Scientist: The target is a ParE-like toxin of a type II ParDE toxin-antitoxin system from Lacibacter: MAFKLIVRSDVWTDVESAVDWYDHEVSGLGQRFFHSFEESAKKIVQNPYHYSFITKNVRRCPIKRFPYSILYITEESNIFILAVINRRRSNAYIRKRVK

The starting nanobody, numbered sequentially, is: QVQLVESGGGSVQAGGSLRLSCAASGSTSSIYAMGWFRQAPGKEREGVAALSSDGVIIYYADSVKGRFTVSLDNAKNTVYLQMNSLKPEDTALYYCAAVTNSFTKWGRAGSYDYWGQGTQVTVSA

The predicted pose of the binder on its target:
């Protein structure tokens, strides 16, 4: 069964902000962040139920080589990305983003 | 050398639905992502929805969340935009766009290399 991974613009803003931040630090680093995000997203698609719940029905997949995580839920054959956040964010912030 | 042809535009009343199509031809195997953009009179062109060429990763603008669905028919090299619960604010010229290189700014028009001619969507109150 083929899953689709859906990224809304508010979540895409998370990704673009991280890309922009890393590019300001080192030219080209934002592209490497984006590549790691894509790799992690495709790992979720390959095994959507592998990653542990962080709260309720929300699962957390770490982004390799960067201190970010993908927060998502699964519904039928869809994976909905709820947030892409720095892992240092508080539990209160996380709960707010995944509502 | 990618060519994009949109169709399916028209006039509907608020709350109605339309389905836009974008047929791609030419060097379609080189396409990394395809997307839908719209431009209302006096406004800048804005991203609406986009998807990777394998259909796996999908982007939506906040303004269309839950109302629009983008999908891909690989057999026909055709991308669709199903627009439901249309509002007068959705009135715009809708463009299909494609890019052949990996990029990070899927909602930004400047990142796309190939464009269709556009199809008009008009939503009356």
């Amino acid at each position: 069964m083929a899953f689709k991974l859906i990224v809304r613009s508010d979540v895409w803003t998370d990704v673009e902000s991280a890309v922009d931040w890393y590019d300001h630090e080192v030219s080209g680093l934002g592209q490497r962040f984006f590549h790691s995000f894509e790799e992690s997203a495709k790992k979720i698609v390959q095994n959507p139920y592998h990653y542990s719940f962080i709260t309720k029905n929300v699962r957390r997949c770490p982004i390799k080589r960067f201190p970010y995580s993908i927060l998502y839920i699964t519904e039928e054959s869809n994976i909905f990305i709820l947030a892409v956040i720095n892992r240092r964010r508080s539990n209160a912030y996380i709960r707010k983003r995944v509502k | 050398q990618v060519q994009l042809v949109e169709s399916g535009g028209g006039s509907v009343q608020a709350g109605g639905s339309l389905r836009l199509s974008c047929a791609a031809s030419g060097s379609t195997s080189s396409i990394y992502a395809m997307g839908w953009f719209r431009q209302a009179p006096g406004k800048e062109r804005e991203g609406v929805a986009a998807l990777s060429s394998d259909g796996v990763i999908i982007y939506y603008a906040d303004s269309v969340k839950g109302r629009f669905t983008v999908s891909l028919d690989n057999a026909k090299n055709t991308v669709y935009l199903q627009m439901n619960s249309l509002k007068p604010e959705d009135t715009a010229l809708y463009y299909c766009a494609a890019v052949t290189n990996s990029f990070t700014k899927w909602g930004r028009a400047g990142s796309y290399d190939y464009w269709g001619q556009g199809t008009q969507v008009t939503v009356s109150a």

Colleague: Every structure here, and every gain, loss or tie, is a computed estimate rather than a measurement.

Scientist: What happens when the binder takes Val56 to Gly and Thr104 to Pro?

Colleague: That mutant scores far below the start, with no reliable pose. Val56 in CDR2 pairs its backbone with target Leu5 and rests against Val45, while Thr104 in CDR3 contacts target Trp12, Val19 and Phe34. Glycine may loosen the strand pairing, but either mutation could be responsible.

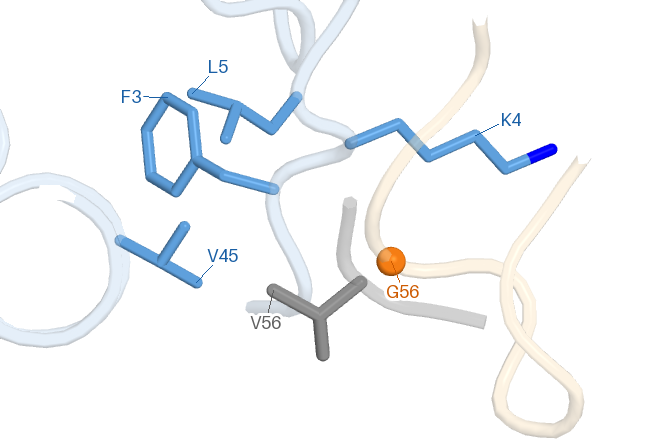
Val56 to Gly near target Leu5 and Val45, with the old side chain gray, the new orange and target residues blue. The close-ups each come from a single predicted structure, whose polar contacts are dashed; a bond that most other predictions lack is treated as absent in the text.

Scientist: And Ile58 to Arg with Ser102 to Glu?

Colleague: They are predicted to destabilize the complex greatly, leaving the pose uncertain. Ile58 pairs with the target's strand and lies against its Lys4 and Ile6; Ser102 grazes target Glu38. Each new charge could face a like charge.

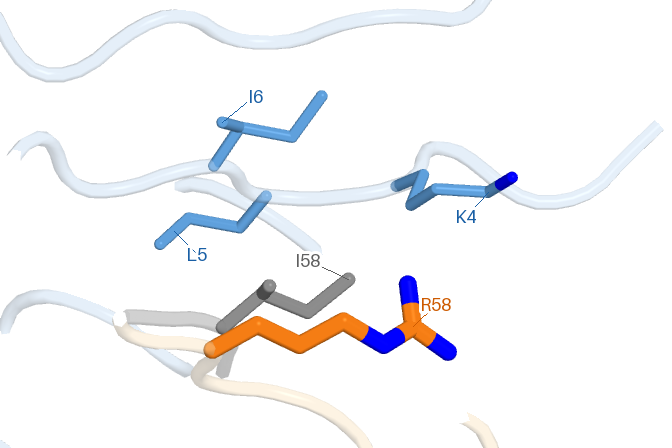
Ile58 to Arg beside target Lys4, Leu5 and Ile6.

Scientist: How about Tyr32 to His and Ile58 to Leu?

Colleague: The pair scores far below the start, without a trustworthy pose. Tyr32 in CDR1 hydrogen-bonds to target Glu38, which shorter histidine may not reach. Leucine also lacks the beta branching that suits isoleucine to a strand.

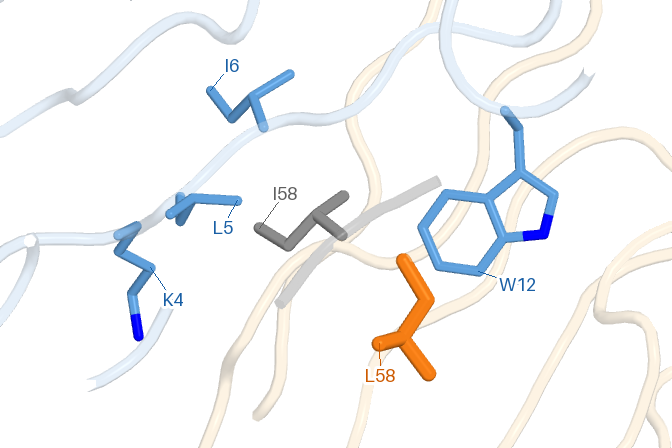
Ile58 to Leu, overlaid on the earlier pose, near target Lys4 and Ile6.

Scientist: What do Asp54 to Asn and Ile57 to Pro do?

Colleague: A large destabilization is predicted, and the binder's placement is unclear. Asparagine removes the charge behind Asp54's salt bridge with target Lys42. Proline replaces a side chain touching target Trp12 and probably distorts the CDR2 strand.

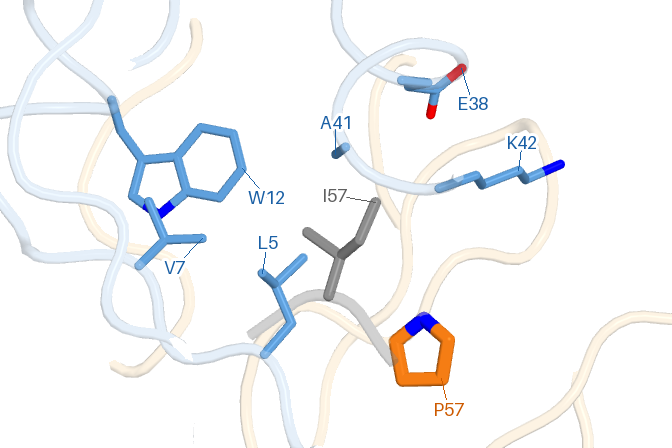
Ile57 to Pro near target Leu5, Trp12 and Lys42.

Scientist: Suppose we take Ile57 to Tyr and Tyr59 to Arg?

Colleague: This scores far below the start and yields no dependable pose. Both original residues lean against target Trp12, and Tyr59 also meets target Ser9. Extra bulk at 57 or charge at 59 may suit that indole poorly.

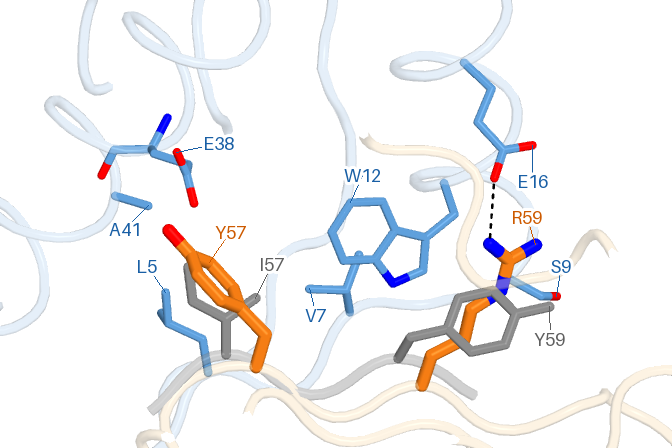
Ile57 to Tyr and Tyr59 to Arg around target Ser9 and Trp12.

Scientist: What about Ile57 to Ala with Arg108 to Gln?

Colleague: The complex is predicted to be much less stable, its arrangement unresolved. Alanine offers target Trp12 less hydrophobic surface, and glutamine cannot reproduce the salt bridge from CDR3's Arg108 to target Glu16.

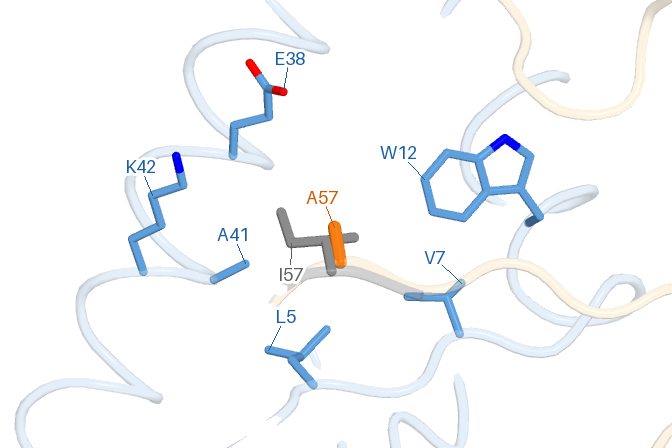
Ile57 to Ala, superposed on the earlier pose, near target Leu5 and Trp12.

Scientist: And Tyr32 to Phe plus Gly55 to Lys?

Colleague: They score below the start, with no credible pose. Phenylalanine lacks the hydroxyl for bonding to target Glu38. Gly55 makes a backbone hydrogen bond to target Lys4, so lysine there might bring repulsion or strain the CDR2 turn.

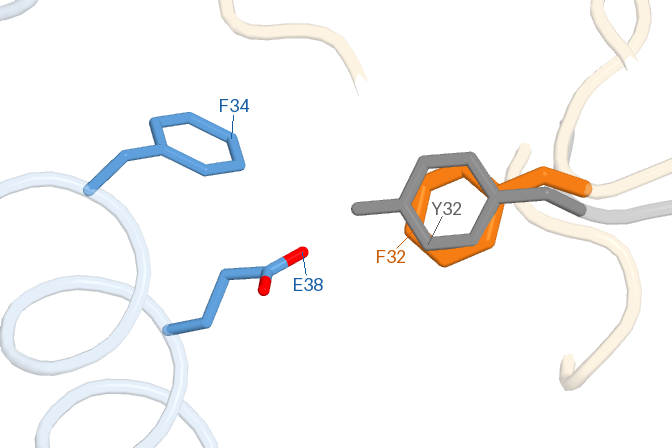
Tyr32 to Phe beside target Phe34 and Glu38.

Scientist: How do Gly55 to Gln and Thr104 to Lys fare?

Colleague: They are predicted to destabilize the complex, and the pose is doubtful. The turn may need glycine's flexibility, and Lys104 would bring a charge toward the target's hydrophobic Val19 and Phe34.

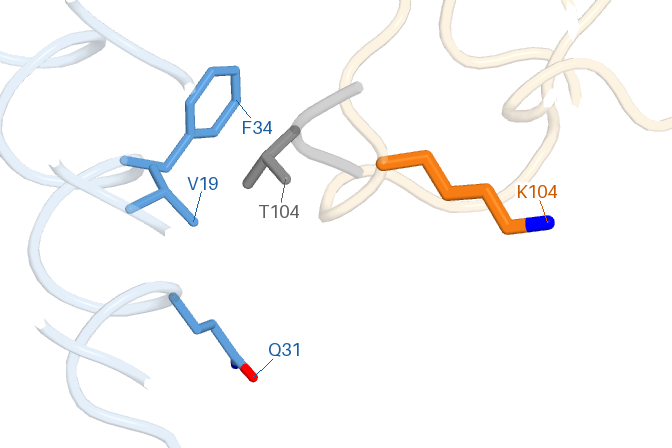
Thr104 to Lys near target Val19, Gln31 and Phe34.

Scientist: What comes of Val56 to Met and Arg108 to His?

Colleague: The mutant scores far below the start and finds no convincing pose. Methionine replaces a compact, branched contact with target Val45 with a flexible chain. Histidine, short and mostly neutral, is unlikely to keep the salt bridge to target Glu16.

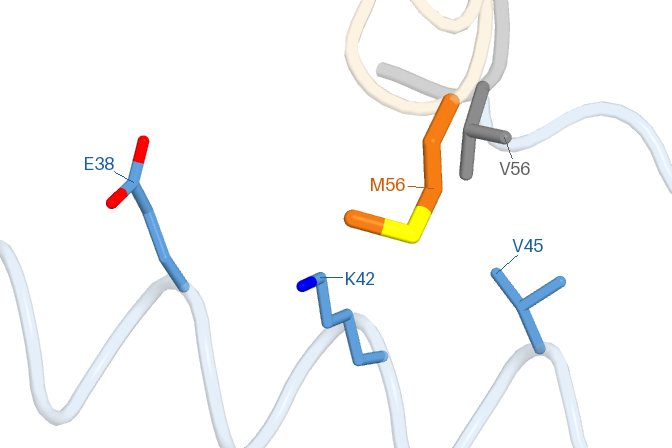
Val56 to Met near target Lys42 and Val45.

Scientist: And Phe103 to Asn with Lys105 to Tyr?

Colleague: These are predicted to stabilize the complex, and both enter the running best. Lys105 touches target Glu16 and forms a salt bridge with Asp20; tyrosine trades that bridge for a spread across target Trp12, Val15, Glu16, Val19 and Phe34. Asn103 settles against target Gln31, which phenylalanine only brushes, and binder Trp106 gains a hydrogen bond to target Glu38. Covering more of the helices plausibly helps, though the mutations share the credit.

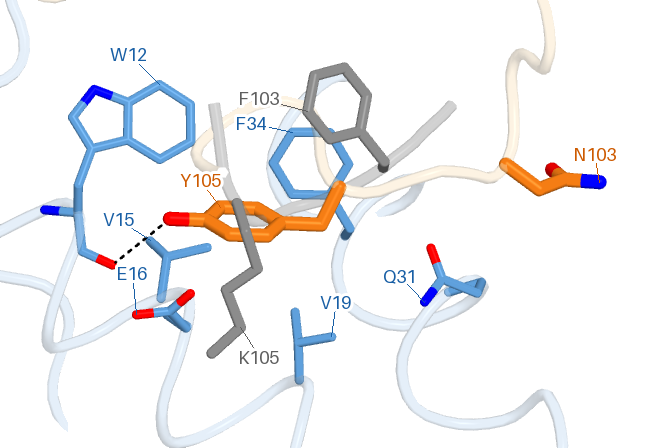
Lys105 to Tyr and Phe103 to Asn near target Trp12, Val19 and Gln31, with the old binder overlaid on the new pose.

Scientist: From there, what about Asp54 to Asn and Tyr59 to Leu?

Colleague: That scores far below the running best. The salt bridge to target Lys42 dwindles to a faint touch. Leu59 keeps target Trp12 and gains Val7, but gives up Arg8 and Ser9. Binder Trp106 also leaves target Trp12, so the cost may be spread across several contacts.

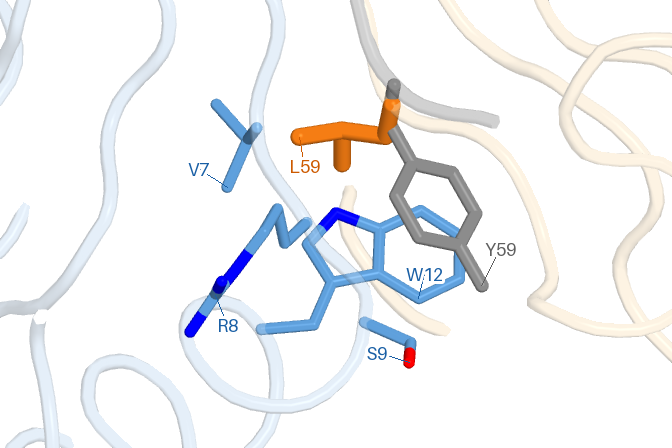
Tyr59 to Leu beside target Val7, Arg8, Ser9 and Trp12.

Scientist: And Asp54 to Tyr with Ile57 to Thr?

Colleague: They are predicted to destabilize the complex severely, with no reliable pose. Tyrosine cannot form the salt bridge to target Lys42. In the running best, Ile57 nestles against target Glu38, Ala41 and Lys42, a space that smaller, polar threonine probably fills less well.

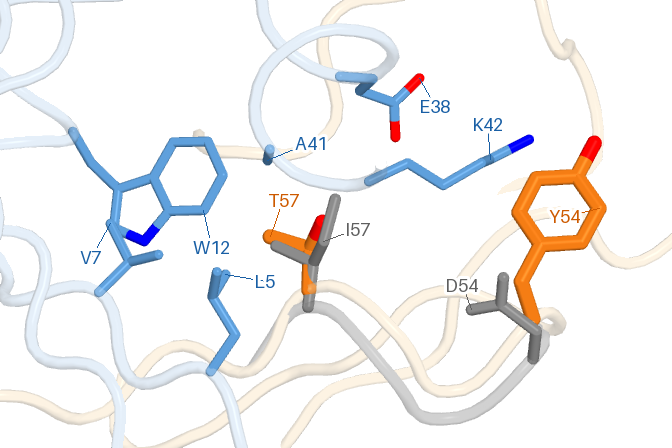
Ile57 to Thr and Asp54 to Tyr near target Glu38, Ala41 and Lys42.

Scientist: What do Val56 to Ile and Asn101 to Arg do?

Colleague: This mutant scores far above the running best and replaces it. Like valine, Ile56 pairs with target Leu5 and touches Val45, while CDR3 position 101 has no lasting target contact before or after. Isoleucine may fill the space better, but the contacts don't explain so large a gain.

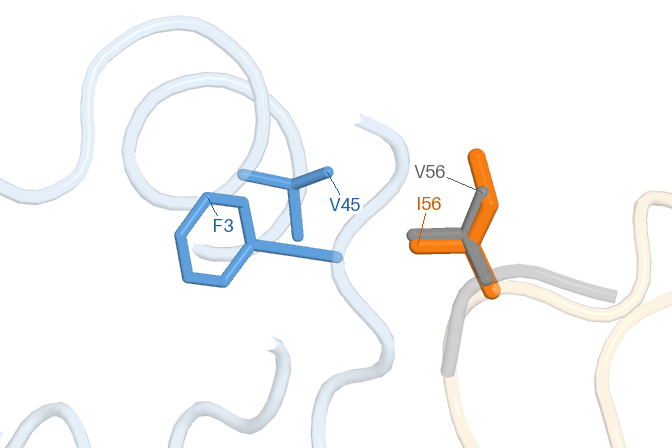
Val56 to Ile near target Phe3 and Val45.

Scientist: How about Tyr59 to Ile and Thr104 to Pro?

Colleague: Stabilization is predicted, so both join the running best. Ile59 keeps target Ser9 and Trp12 while releasing Arg8. Thr104 by now only skims target Gln31 and Phe34, whereas Pro104 meets Val19 and Phe34 and makes a backbone hydrogen bond to Trp12. Binder Ile56 and Ile57 gain contact with target Leu5, although Asp54 loses its salt bridge. Proline may brace CDR3, which casts suspicion on Gly56 in the first mutant, though the background differs.

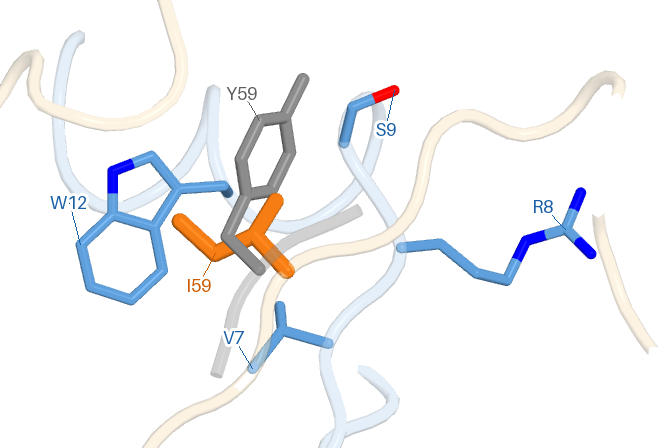
Tyr59 to Ile beside target Arg8, Ser9 and Trp12.

Scientist: And Ile56 to Leu with Tyr105 to Leu?

Colleague: They score below the running best. Leu56 preserves the contacts with target Leu5 and Val45 and adds Lys42. Tyr105 at this stage lies along target Glu16 and Asp20, hydrogen-bonding to the latter, while leucine keeps only Glu16. Losing that hydroxyl is a likely cost, though leucine may also suit the strand less well.

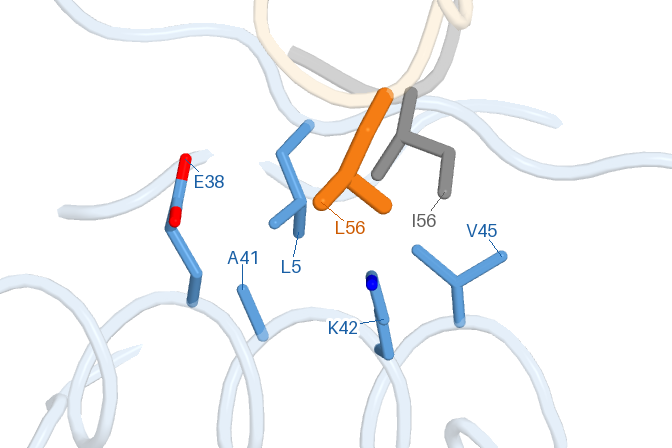
Ile56 to Leu near target Leu5, Lys42 and Val45.

Scientist: What about Asp54 to Arg and Ile59 to Arg?

Colleague: They are predicted to destabilize the complex sharply. Asp54 only grazes target Lys42, and arginine there makes no stable contact. Arg59 keeps target Trp12 but loses Ser9, and neighboring framework Tyr60 loses its backbone hydrogen bonds to target Val7 and Ser9. That suggests the paired strands are peeling apart.

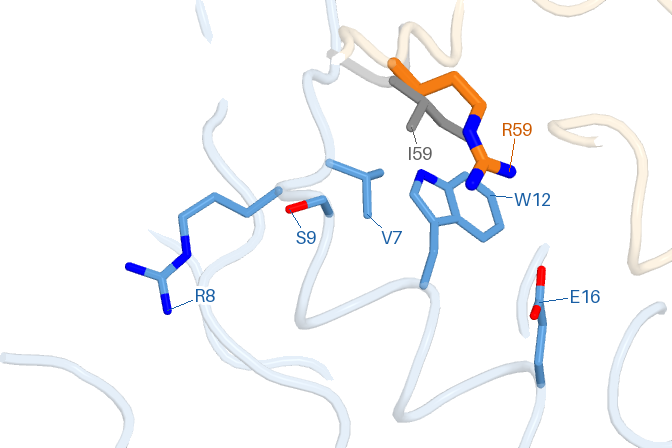
Ile59 to Arg near target Val7, Ser9 and Trp12.

Scientist: And Gly55 to Arg with Pro104 to Asn?

Colleague: The result scores far below the running best. Position 55 hardly meets target Lys4 either way. Asn104 gives up proline's hold on target Trp12 and Val19, merely brushing Gln31 and Phe34, and binder Asp62 loses a salt bridge to target Arg8. Asp54 regains its bridge to target Lys42, apparently without compensating.

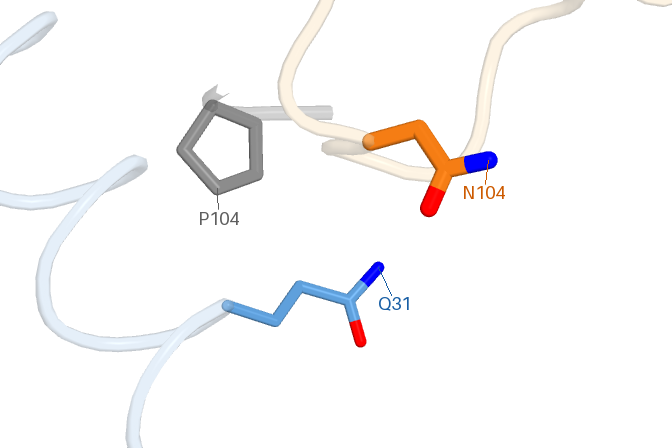
Pro104 to Asn beside target Gln31, with the old binder superposed on the new pose.

Scientist: Which design is best overall?

Colleague: The one combining Val56 to Ile, Tyr59 to Ile, Asn101 to Arg, Phe103 to Asn, Thr104 to Pro and Lys105 to Tyr. It scores far above the start, with a confidently predicted interface: QVQLVESGGGSVQAGGSLRLSCAASGSTSSIYAMGWFRQAPGKEREGVAALSSDGIIIIYADSVKGRFTVSLDNAKNTVYLQMNSLKPEDTALYYCAAVTRSNPYWGRAGSYDYWGQGTQVTVSA

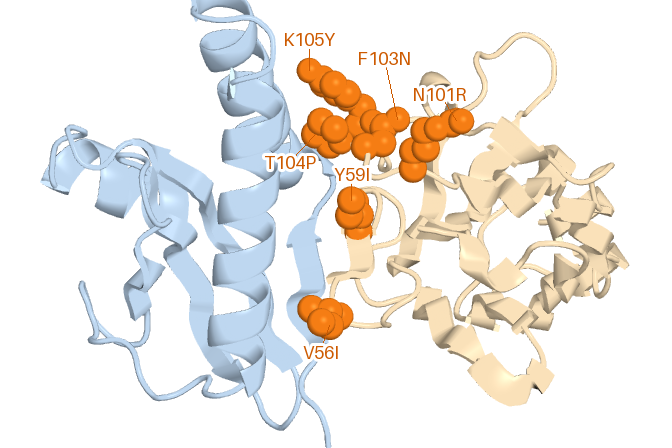
The final complex, with the target pale blue, the binder pale orange and the changed side chains as orange spheres.

Scientist: So what does this target want from a binder?

Colleague: The predictions favor a strand at binder positions 56 to 60 that pairs with the backbone of target Leu5, Val7 and Ser9. Isoleucines at 56 to 59 suit it, covering target Lys4, Leu5, Trp12 and Val45, followed by Tyr60 against target Ile6.

On the helices, they favor compact, nonpolar Pro104 against target Val19 and Phe34, and aromatic Trp106 against target Trp12. Polar partners complete the interface: binder Tyr32 for target Glu38, Tyr105 for Asp20, Arg108 for Glu16 and Asp62 for Arg8.

They disfavor glycine, proline or arginine within the strand, lysine or asparagine at 104, and replacing Asp54 or Gly55. Because the mutations all come in pairs, each single-position preference remains an inference.